# Editing an antibody against a DUF2249 protein

The starting design is an antibody Fv set against a DUF2249 domain-containing protein from Pseudomonadota.

Target: MEGSDEILVDARGLAAPEPLERVMDALDTLGPGQTIRLLLHREPFPLYELLAERGYAHATHEDVEGNYVILIRSSHDPTAPPARE

Starting design: VH: DVQLQESGPSLVKPSQTLSLTCSVTGDTDPFDAWSWIRKFPGNRLEYMGYVWGSGITKYNPSLKSRISITRDTSKNQYYLDLNSVTTEDTATYYCANVNGEYWGQGTLVTVSA VL: DIVLTQSPATLSVTPGNSVSLSCRASQSVSNYLHWYQQKSHESPRLLIKAASKRVSGIPSRFSGSGSGTDFTLSINSVETEDFGMYFCQQLKKSPYTFGGGTKLEIK

This is the structural model for those sequences.
């Protein structure tokens, strides 16, 4: 547990339904102060509502290579980093 | 490139089930979910619902008792069933990815006795 | 359901002039709002995603602005191929509803 604030889910190049399953698995393991970093080629709009319904907040940015980076945290965890970058 | 095509009957009788297929080709995003949308006479668009590749669905509550959206990911096909149709269900039916980047050409379905 | 109200219902314009189309949401949709163009006998075409991000291949005369409940699609120097219907759609909360549309027509 010590030393890790981030769970990486790299879903680029995977076929459905595996990427959603991996995100759901990571949510089950998400602890206080942790953030999930999800990497995708396209913005996952329908995922955002799914997260909000389950008590998670997100921030999305596009990196210099054009990938979408979605940072996911519990909406009720004030110790998690802001969901941006 | 991604292409979508709707197929199914153009004429359905009242009280029957309307069944449509959306066939998808090309390289899709792994987080895409696939929606059915219809356009009524008079240019009103109604969002009907969507399905993830995993099978998770969301339906417009106004249609929940009548609508089913399913998929066969091995064929990359997505299906709409709308039960107990009336003339008010006459519309052009589209499939699209939820993000709205790809749309089928639309298929006009007329519900008439 | 989140209701999107588009105004005006019809907008008559002479080619070369600029226009703004309004979409107002019944509750905040953050920036999860798309704009579409639909011409007769065609499928909707995505113009602007996430309120302000122009889709690749869309002419720069199209731009989007706004957040929360008030959104605007602007078309600078309207061209003859721009006439048709314009719809907004929110993607904040399903059902992902559409506005009633604005018809852009030649004056």
């Amino acid at each position: 547990m010590e030393g890790s604030d981030e769970i990486l889910v790299d879903a680029r190049g995977l076929a459905a339904p595996e990427p959603l399953e991996r995100v759901m698995d990571a949510l089950d393991t998400l602890g206080p102060g942790q953030t999930i970093r999800l990497l995708l080629h396209r913005e996952p709009f329908p995922l955002y509502e799914l997260l909000a319904e389950r008590g998670y907040a997100h921030a999305t940015h596009e990196d210099v290579e054009g990938n979408y980076v979605i940072l996911i945290r519990s909406s009720h965890d004030p110790t998690a980093p802001p969901a941006r970058e | 490139d991604v292409q979508l095509q709707e197929s199914g009957p153009s004429l359905v009788k009242p009280s029957q089930t309307l069944s449509l297929t959306c066939s998808v080709t090309g390289d899709t995003d792994p987080f895409d979910a696939w929606s059915w949308i219809r356009k009524f006479p008079g240019n009103r668009l109604e969002y009907m619902g969507y399905v993830w590749g995993s099978g998770i669905t969301k339906y417009n509550p106004s249609l929940k008792s009548r609508i089913s959206i399913t998929r066969d990911t091995s064929k990359n096909q997505y299906y709409l069933d709308l039960n107990s149709v009336t003339t008010e269900d006459t519309a052009t039916y589209y499939c699209a990815n939820v993000n709205g980047e790809y749309w089928g050409q639309g298929t006009l379905v007329t519900v008439s006795a | 359901d989140i209701v999107l109200t588009q105004s005006p219902a019809t907008l008559s314009v002479t080619p070369g002039n600029s226009v703004s189309l309004s979409c107002r949401a019944s509750q905040s949709v953050s920036n999860y709002l798309h704009w579409y163009q639909q011409k007769s006998h065609e499928s909707p075409r995505l113009l602007i995603k996430a309120a302000s991000k122009r889709v690749s291949g869309i002419p720069s005369r199209f731009s989007g602005s706004g957040s929360g409940t008030d959104f605007t699609l602007s078309i600078n120097s309207v061209e003859t191929e721009d006439f048709g219907m314009y719809f907004c759609q929110q993607l904040k909360k399903s059902p992902y509803t559409f506005g009633g549309g604005t018809k852009l027509e030649i004056k």

Numbering is sequential along each chain, with no antibody scheme. Heavy-chain Phe31 and Trp52 cover a hydrophobic patch around target Leu20 and Leu47, while light-chain Tyr32, His34 and Ala50 surround target Phe45. Polar contacts reach target Arg42, Glu49 and Glu53. All structures and binding changes here come from calculation, not measurement.

## 1. What does heavy-chain F31Y/N99F do?

Prediction: Computed affinity falls sharply. In the reference (the best design so far), Phe31 nestles among target Pro19, Leu20, Leu40 and Leu47, and Asn99 hydrogen-bonds to the backbone of target Glu43. The variant cannot be placed reliably. Burying a hydroxyl or losing the amide could each be costly.

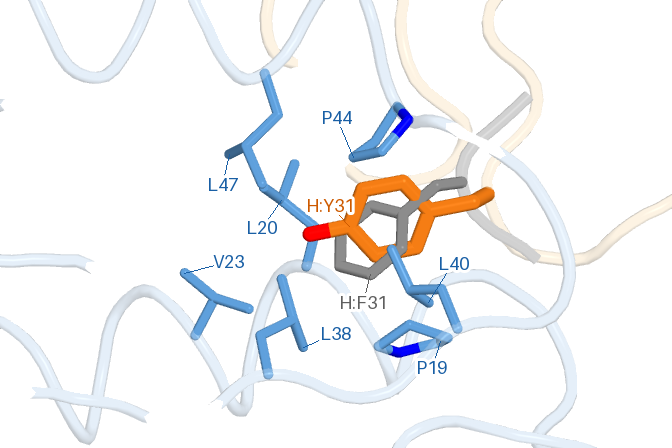
Heavy-chain F31Y, old side chain gray and new orange, is shown with target Pro19, Leu20 and Leu47 in blue. Each close-up shows one of several predicted models, with close polar atoms joined by dashes; the description keeps to bonds found in a majority of the models.

## 2. How does heavy-chain G53Y/light-chain S94T fare?

Prediction: The calculation has no clear preference, so the reference stays. Heavy-chain Tyr53 rests on target Ala16 and Pro17, where glycine only grazed the proline. Light-chain Thr94 retains a hydroxyl and the hydrogen bonds to target Glu49. The added contact brings no evident net benefit.

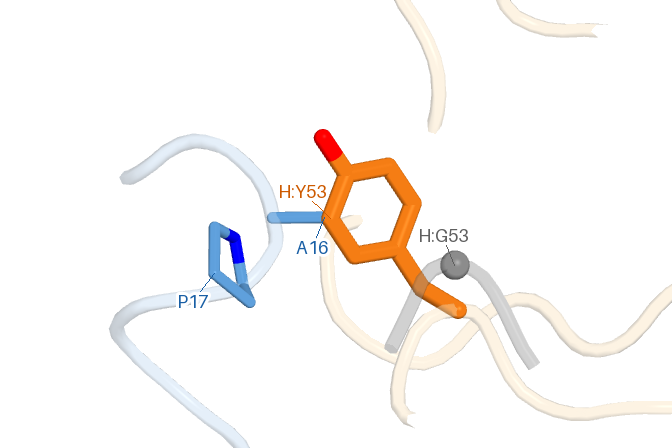
Heavy-chain G53Y appears beside target Ala16 and Pro17.

## 3. What follows from heavy-chain E101S/light-chain S94A?

Prediction: The variant is predicted to bind more weakly. Its placement is uncertain, but the edits remove an acid near target Arg42 and a hydroxyl that bonds to target Glu49. Either loss might matter.

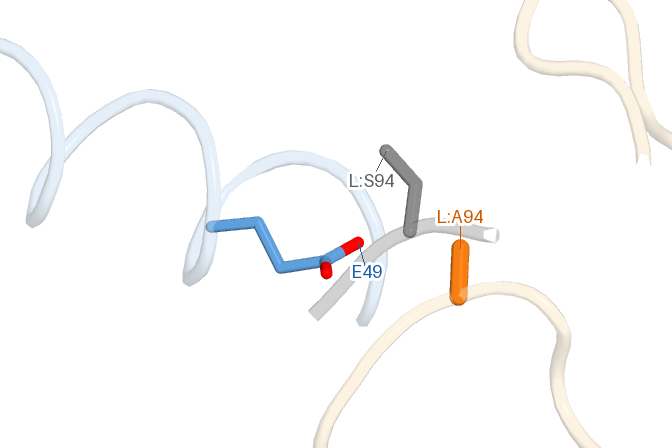
Light-chain S94A is shown with target Glu49.

## 4. What does light-chain S94A/Y96I do?

Prediction: The calculation strongly disfavors it. Ser94 and Tyr96 both hydrogen-bond to target Glu49, and neither new side chain can. No dependable structure emerges, though leaving that carboxylate short of partners is a plausible cause.

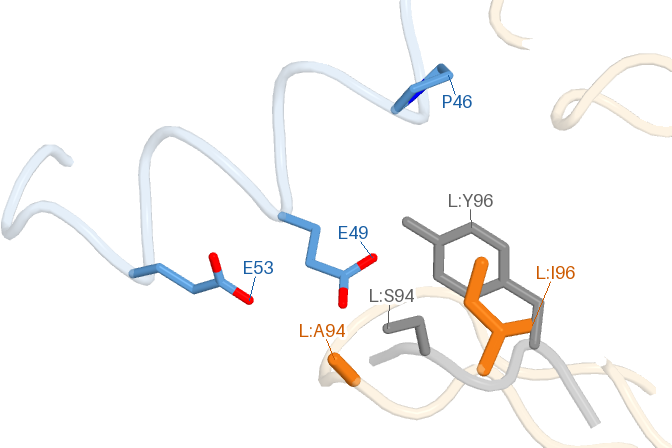
Light-chain S94A/Y96I appears with target Pro46, Glu49 and Glu53.

## 5. How does light-chain Y32R/L91G fare?

Prediction: Expected affinity falls. Tyr32 lies against target Phe45 and Tyr48 and hydrogen-bonds to target His58, while Leu91 brushes Phe45. Arginine and glycine may cover this aromatic surface poorly, although the variant's position is unresolved.

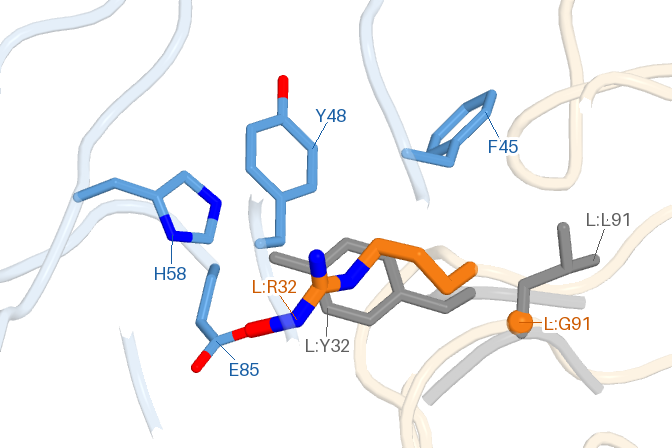
Light-chain Y32R/L91G is shown with target Phe45, Tyr48 and His58.

## 6. What follows from heavy-chain V98H/light-chain S94L?

Prediction: Modelled binding is weaker. In the reference, heavy-chain Val98 meets target Pro46 and light-chain Ser94 bonds to target Glu49. Histidine is larger and more polar than valine, and leucine lacks a hydroxyl. Without a reliable structure, both explanations remain tentative.

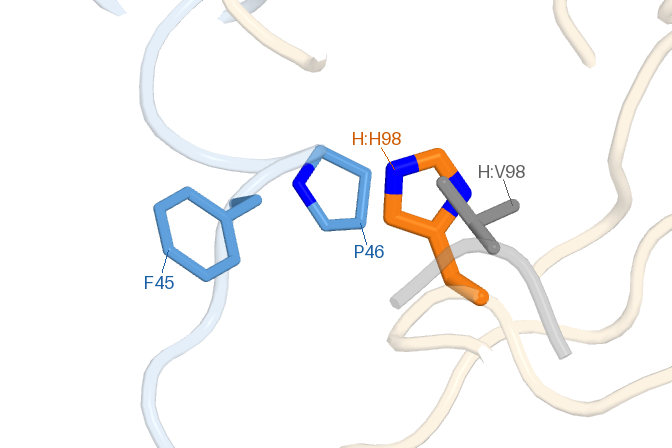
Heavy-chain V98H appears beside target Phe45 and Pro46.

## 7. What does heavy-chain D27A/D29I do?

Prediction: Predicted affinity holds about level, and the reference stays. Position 27 has no lasting contact either way, and Ile29 leans on target Arg42 as aspartate did. Heavy-chain Thr28 gains contact with target Ala15, while heavy-chain Pro30 and Tyr102 release target Pro19 and Arg42, respectively. Neither acid seems essential here.

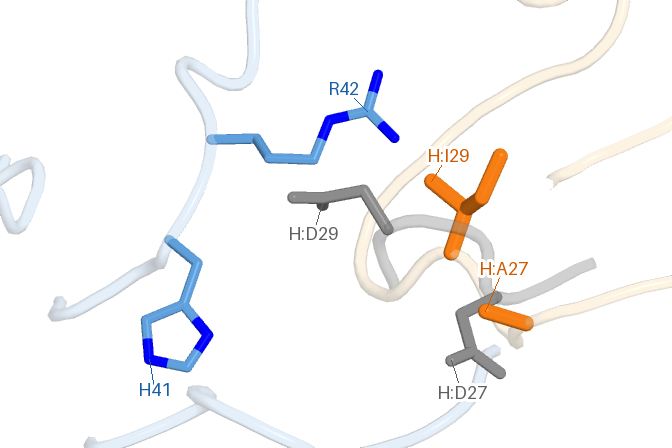
Heavy-chain D27A/D29I is shown with target His41 and Arg42.

## 8. How does heavy-chain F31L/W52A fare?

Prediction: It is predicted to bind far more weakly. Both original rings contact target Leu20 and Leu47, and Trp52 also covers target Pro46. Smaller side chains probably leave this hydrophobic patch underfilled, but the variant's own arrangement is uncertain.

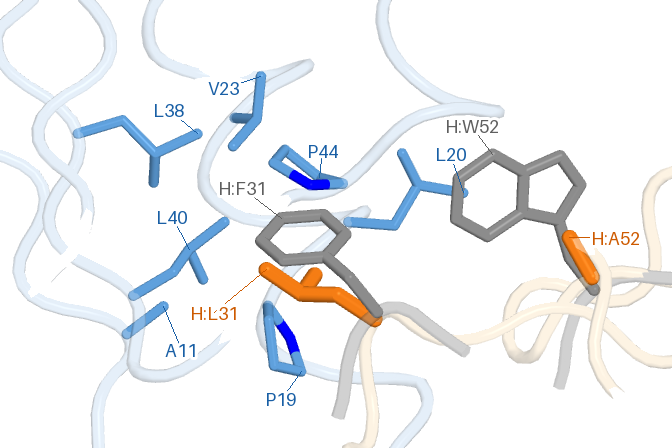
Heavy-chain F31L/W52A, laid onto the reference's pose, appears with target Pro19, Leu20 and Leu40.

## 9. What follows from heavy-chain D29Y/light-chain A50F?

Prediction: Computed affinity drops steeply. Heavy-chain Asp29 sits against target Arg42, and light-chain Ala50 against target Phe45. Large rings may crowd these sites, though there is no trustworthy structure to confirm it.

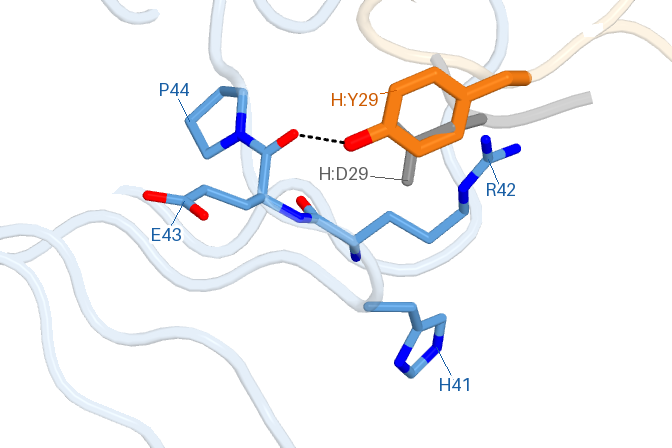
Heavy-chain D29Y is shown with target His41, Arg42 and Glu43.

## 10. What does heavy-chain Y102S/light-chain Y32S do?

Prediction: Modelled binding is essentially unchanged, and the starting design remains the reference. Heavy-chain Ser102 loses tyrosine's hydrogen bond to target Arg42. Light-chain Ser32 gives up target Tyr48 and His58 and only skims Phase45. The contacts do not explain why these losses are tolerated.

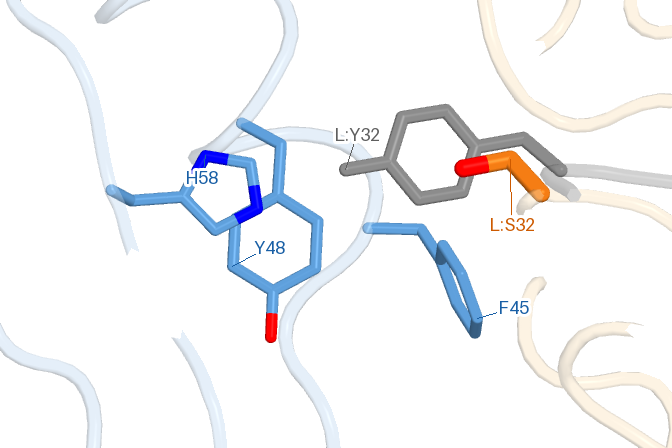
Light-chain Y32S appears with target Phe45, Tyr48 and His58.

## 11. How does heavy-chain P30Q/K58R fare?

Prediction: The calculation favors it, and it becomes the reference. Where Pro30 met target Pro19, Gln30 lies along the target loop at Leu14, Ala15 and Ala16. Arg58 keeps lysine's salt bridge to target Glu53 but not to Glu49. Light-chain Lys49 gains a hydrogen bond to target Tyr68, while heavy-chain Phe31 loses target Val23 and Leu38. Replacing rigid proline may let the loops fit together better, but neither edit is tested alone.

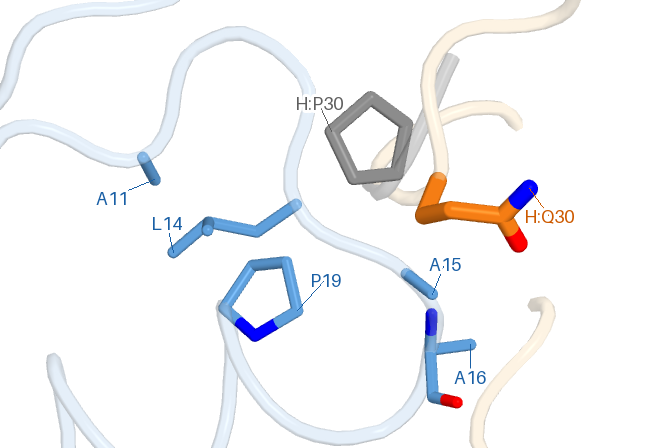
Heavy-chain P30Q is shown with target Leu14, Ala15, Ala16 and Pro19.

## 12. What follows from light-chain L91W/S94Y?

Prediction: Much weaker binding is expected. In the reference, Leu91 rests against target Phe45 and the Ser94 backbone bonds to target Glu49. The variant finds no convincing placement, perhaps because bulky rings do not fit here.

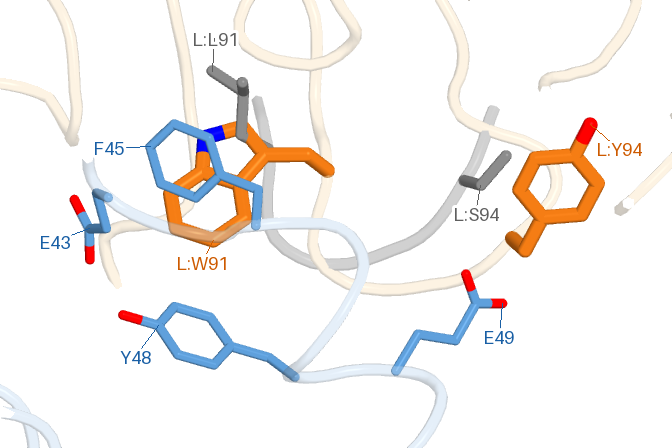
Light-chain L91W/S94Y appears with target Phe45, Tyr48 and Glu49.

## 13. What does heavy-chain Q30G/G53Y do?

Prediction: Predicted affinity rises, and both edits carry forward. Gly30 trades glutamine's loop contacts for a backbone-to-backbone hydrogen bond with target Leu14. Position 53, formerly just grazing target Ala16, now covers Ala16, Pro17 and Leu20 and bonds to the Leu20 backbone. Heavy-chain Asp29 gains a salt bridge to target Arg42, and heavy-chain Phe31 gains contact with target Leu47. G53Y brought no gain in variant 2, so any benefit from it may depend on its surroundings, including flexible Gly30.

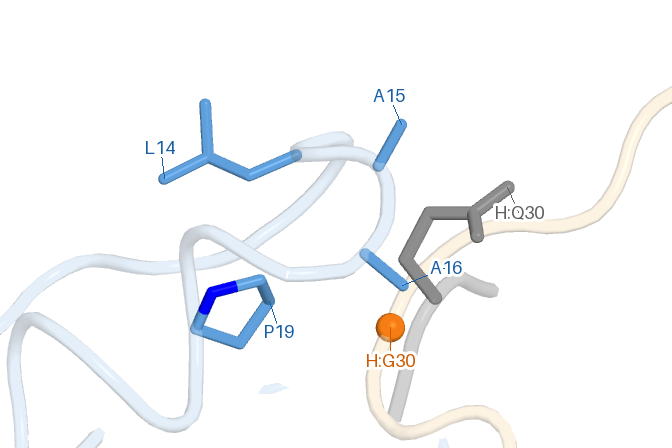
Heavy-chain Q30G is shown with target Leu14, Ala15 and Ala16.

## 14. How does heavy-chain E101Q/light-chain Y32N fare?

Prediction: It is disfavored by the calculation. Heavy-chain Gln101 loses glutamate's salt bridge to target Arg42, and light-chain Asn32 keeps target Phase45 but loses Tyr48 and His58. Heavy-chain Asp27 gains a backbone hydrogen bond to Arg42, while heavy-chain Phe31 leaves target Pro44. Since variant 10 tolerated losing light-chain Tyr32, the missing charge seems the likelier cause.

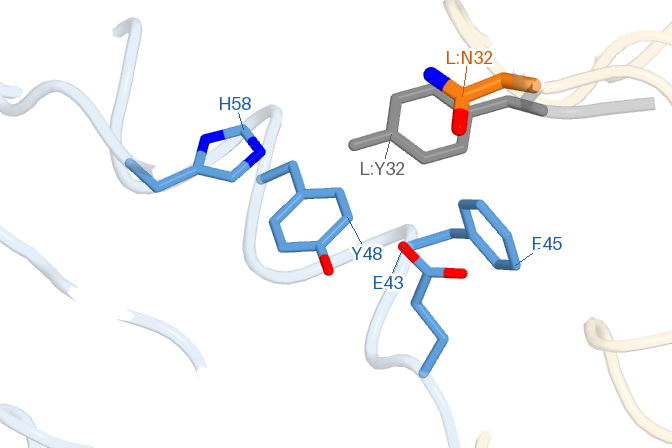
Light-chain Y32N appears with target Phe45, Tyr48 and His58.

## 15. What follows from heavy-chain F31M/S54L?

Prediction: The variant is predicted to bind more tightly and becomes the reference. Met31 retains phenylalanine's contacts with target Pro19, Leu20, Leu40 and Leu47, though not Pro44. Leu54 settles against target Leu20 and Glu21, where serine scarcely reached Leu20. Heavy-chain Glu101 adds contact with target Arg42, while the heavy-chain Asp29 salt bridge and Gly30 hydrogen bond disappear. Better hydrophobic fit, from either edit or both, may outweigh those losses.

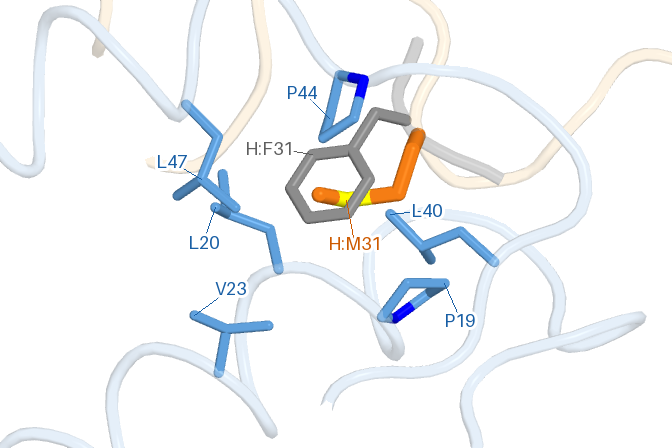
Heavy-chain F31M is shown with target Pro19, Leu20, Leu40 and Leu47.

## The resulting design

Variant 15 is the best overall, carrying heavy-chain P30G/F31M/G53Y/S54L/K58R. It is predicted to bind far more tightly than the start, with a confidently modelled interface.

Final design: VH: DVQLQESGPSLVKPSQTLSLTCSVTGDTDGMDAWSWIRKFPGNRLEYMGYVWYLGITRYNPSLKSRISITRDTSKNQYYLDLNSVTTEDTATYYCANVNGEYWGQGTLVTVSA VL: DIVLTQSPATLSVTPGNSVSLSCRASQSVSNYLHWYQQKSHESPRLLIKAASKRVSGIPSRFSGSGSGTDFTLSINSVETEDFGMYFCQQLKKSPYTFGGGTKLEIK

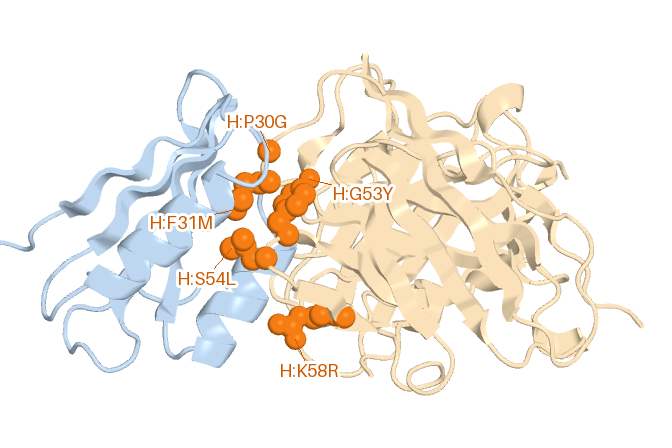
The whole complex shows the target in pale blue, the binder in pale orange and side chains differing from the start as orange spheres.

## What this target wants

Because the edits come in pairs, preferences at single positions are inferences. The predictions favor broad hydrophobic cover around target Pro17, Leu20 and Leu47: flexible Met31, aromatic Trp52 and Tyr53, and aliphatic Leu54 on the heavy chain, with glycine at position 30. They also favor complementary charges, with heavy-chain Glu101 facing target Arg42 and heavy-chain Arg58 bridging target Glu49 and Glu53 in the final model.

On the light chain, they favor modestly sized Ala50 and Leu91 near target Phe45, and a small hydroxyl-bearing residue at 94 alongside Tyr96 for target Glu49. They disfavor pairs of edits that shrink heavy-chain positions 31 and 52 together, put large rings at light-chain 50, 91 or 94, or remove polar partners such as heavy-chain Asn99 and Glu101.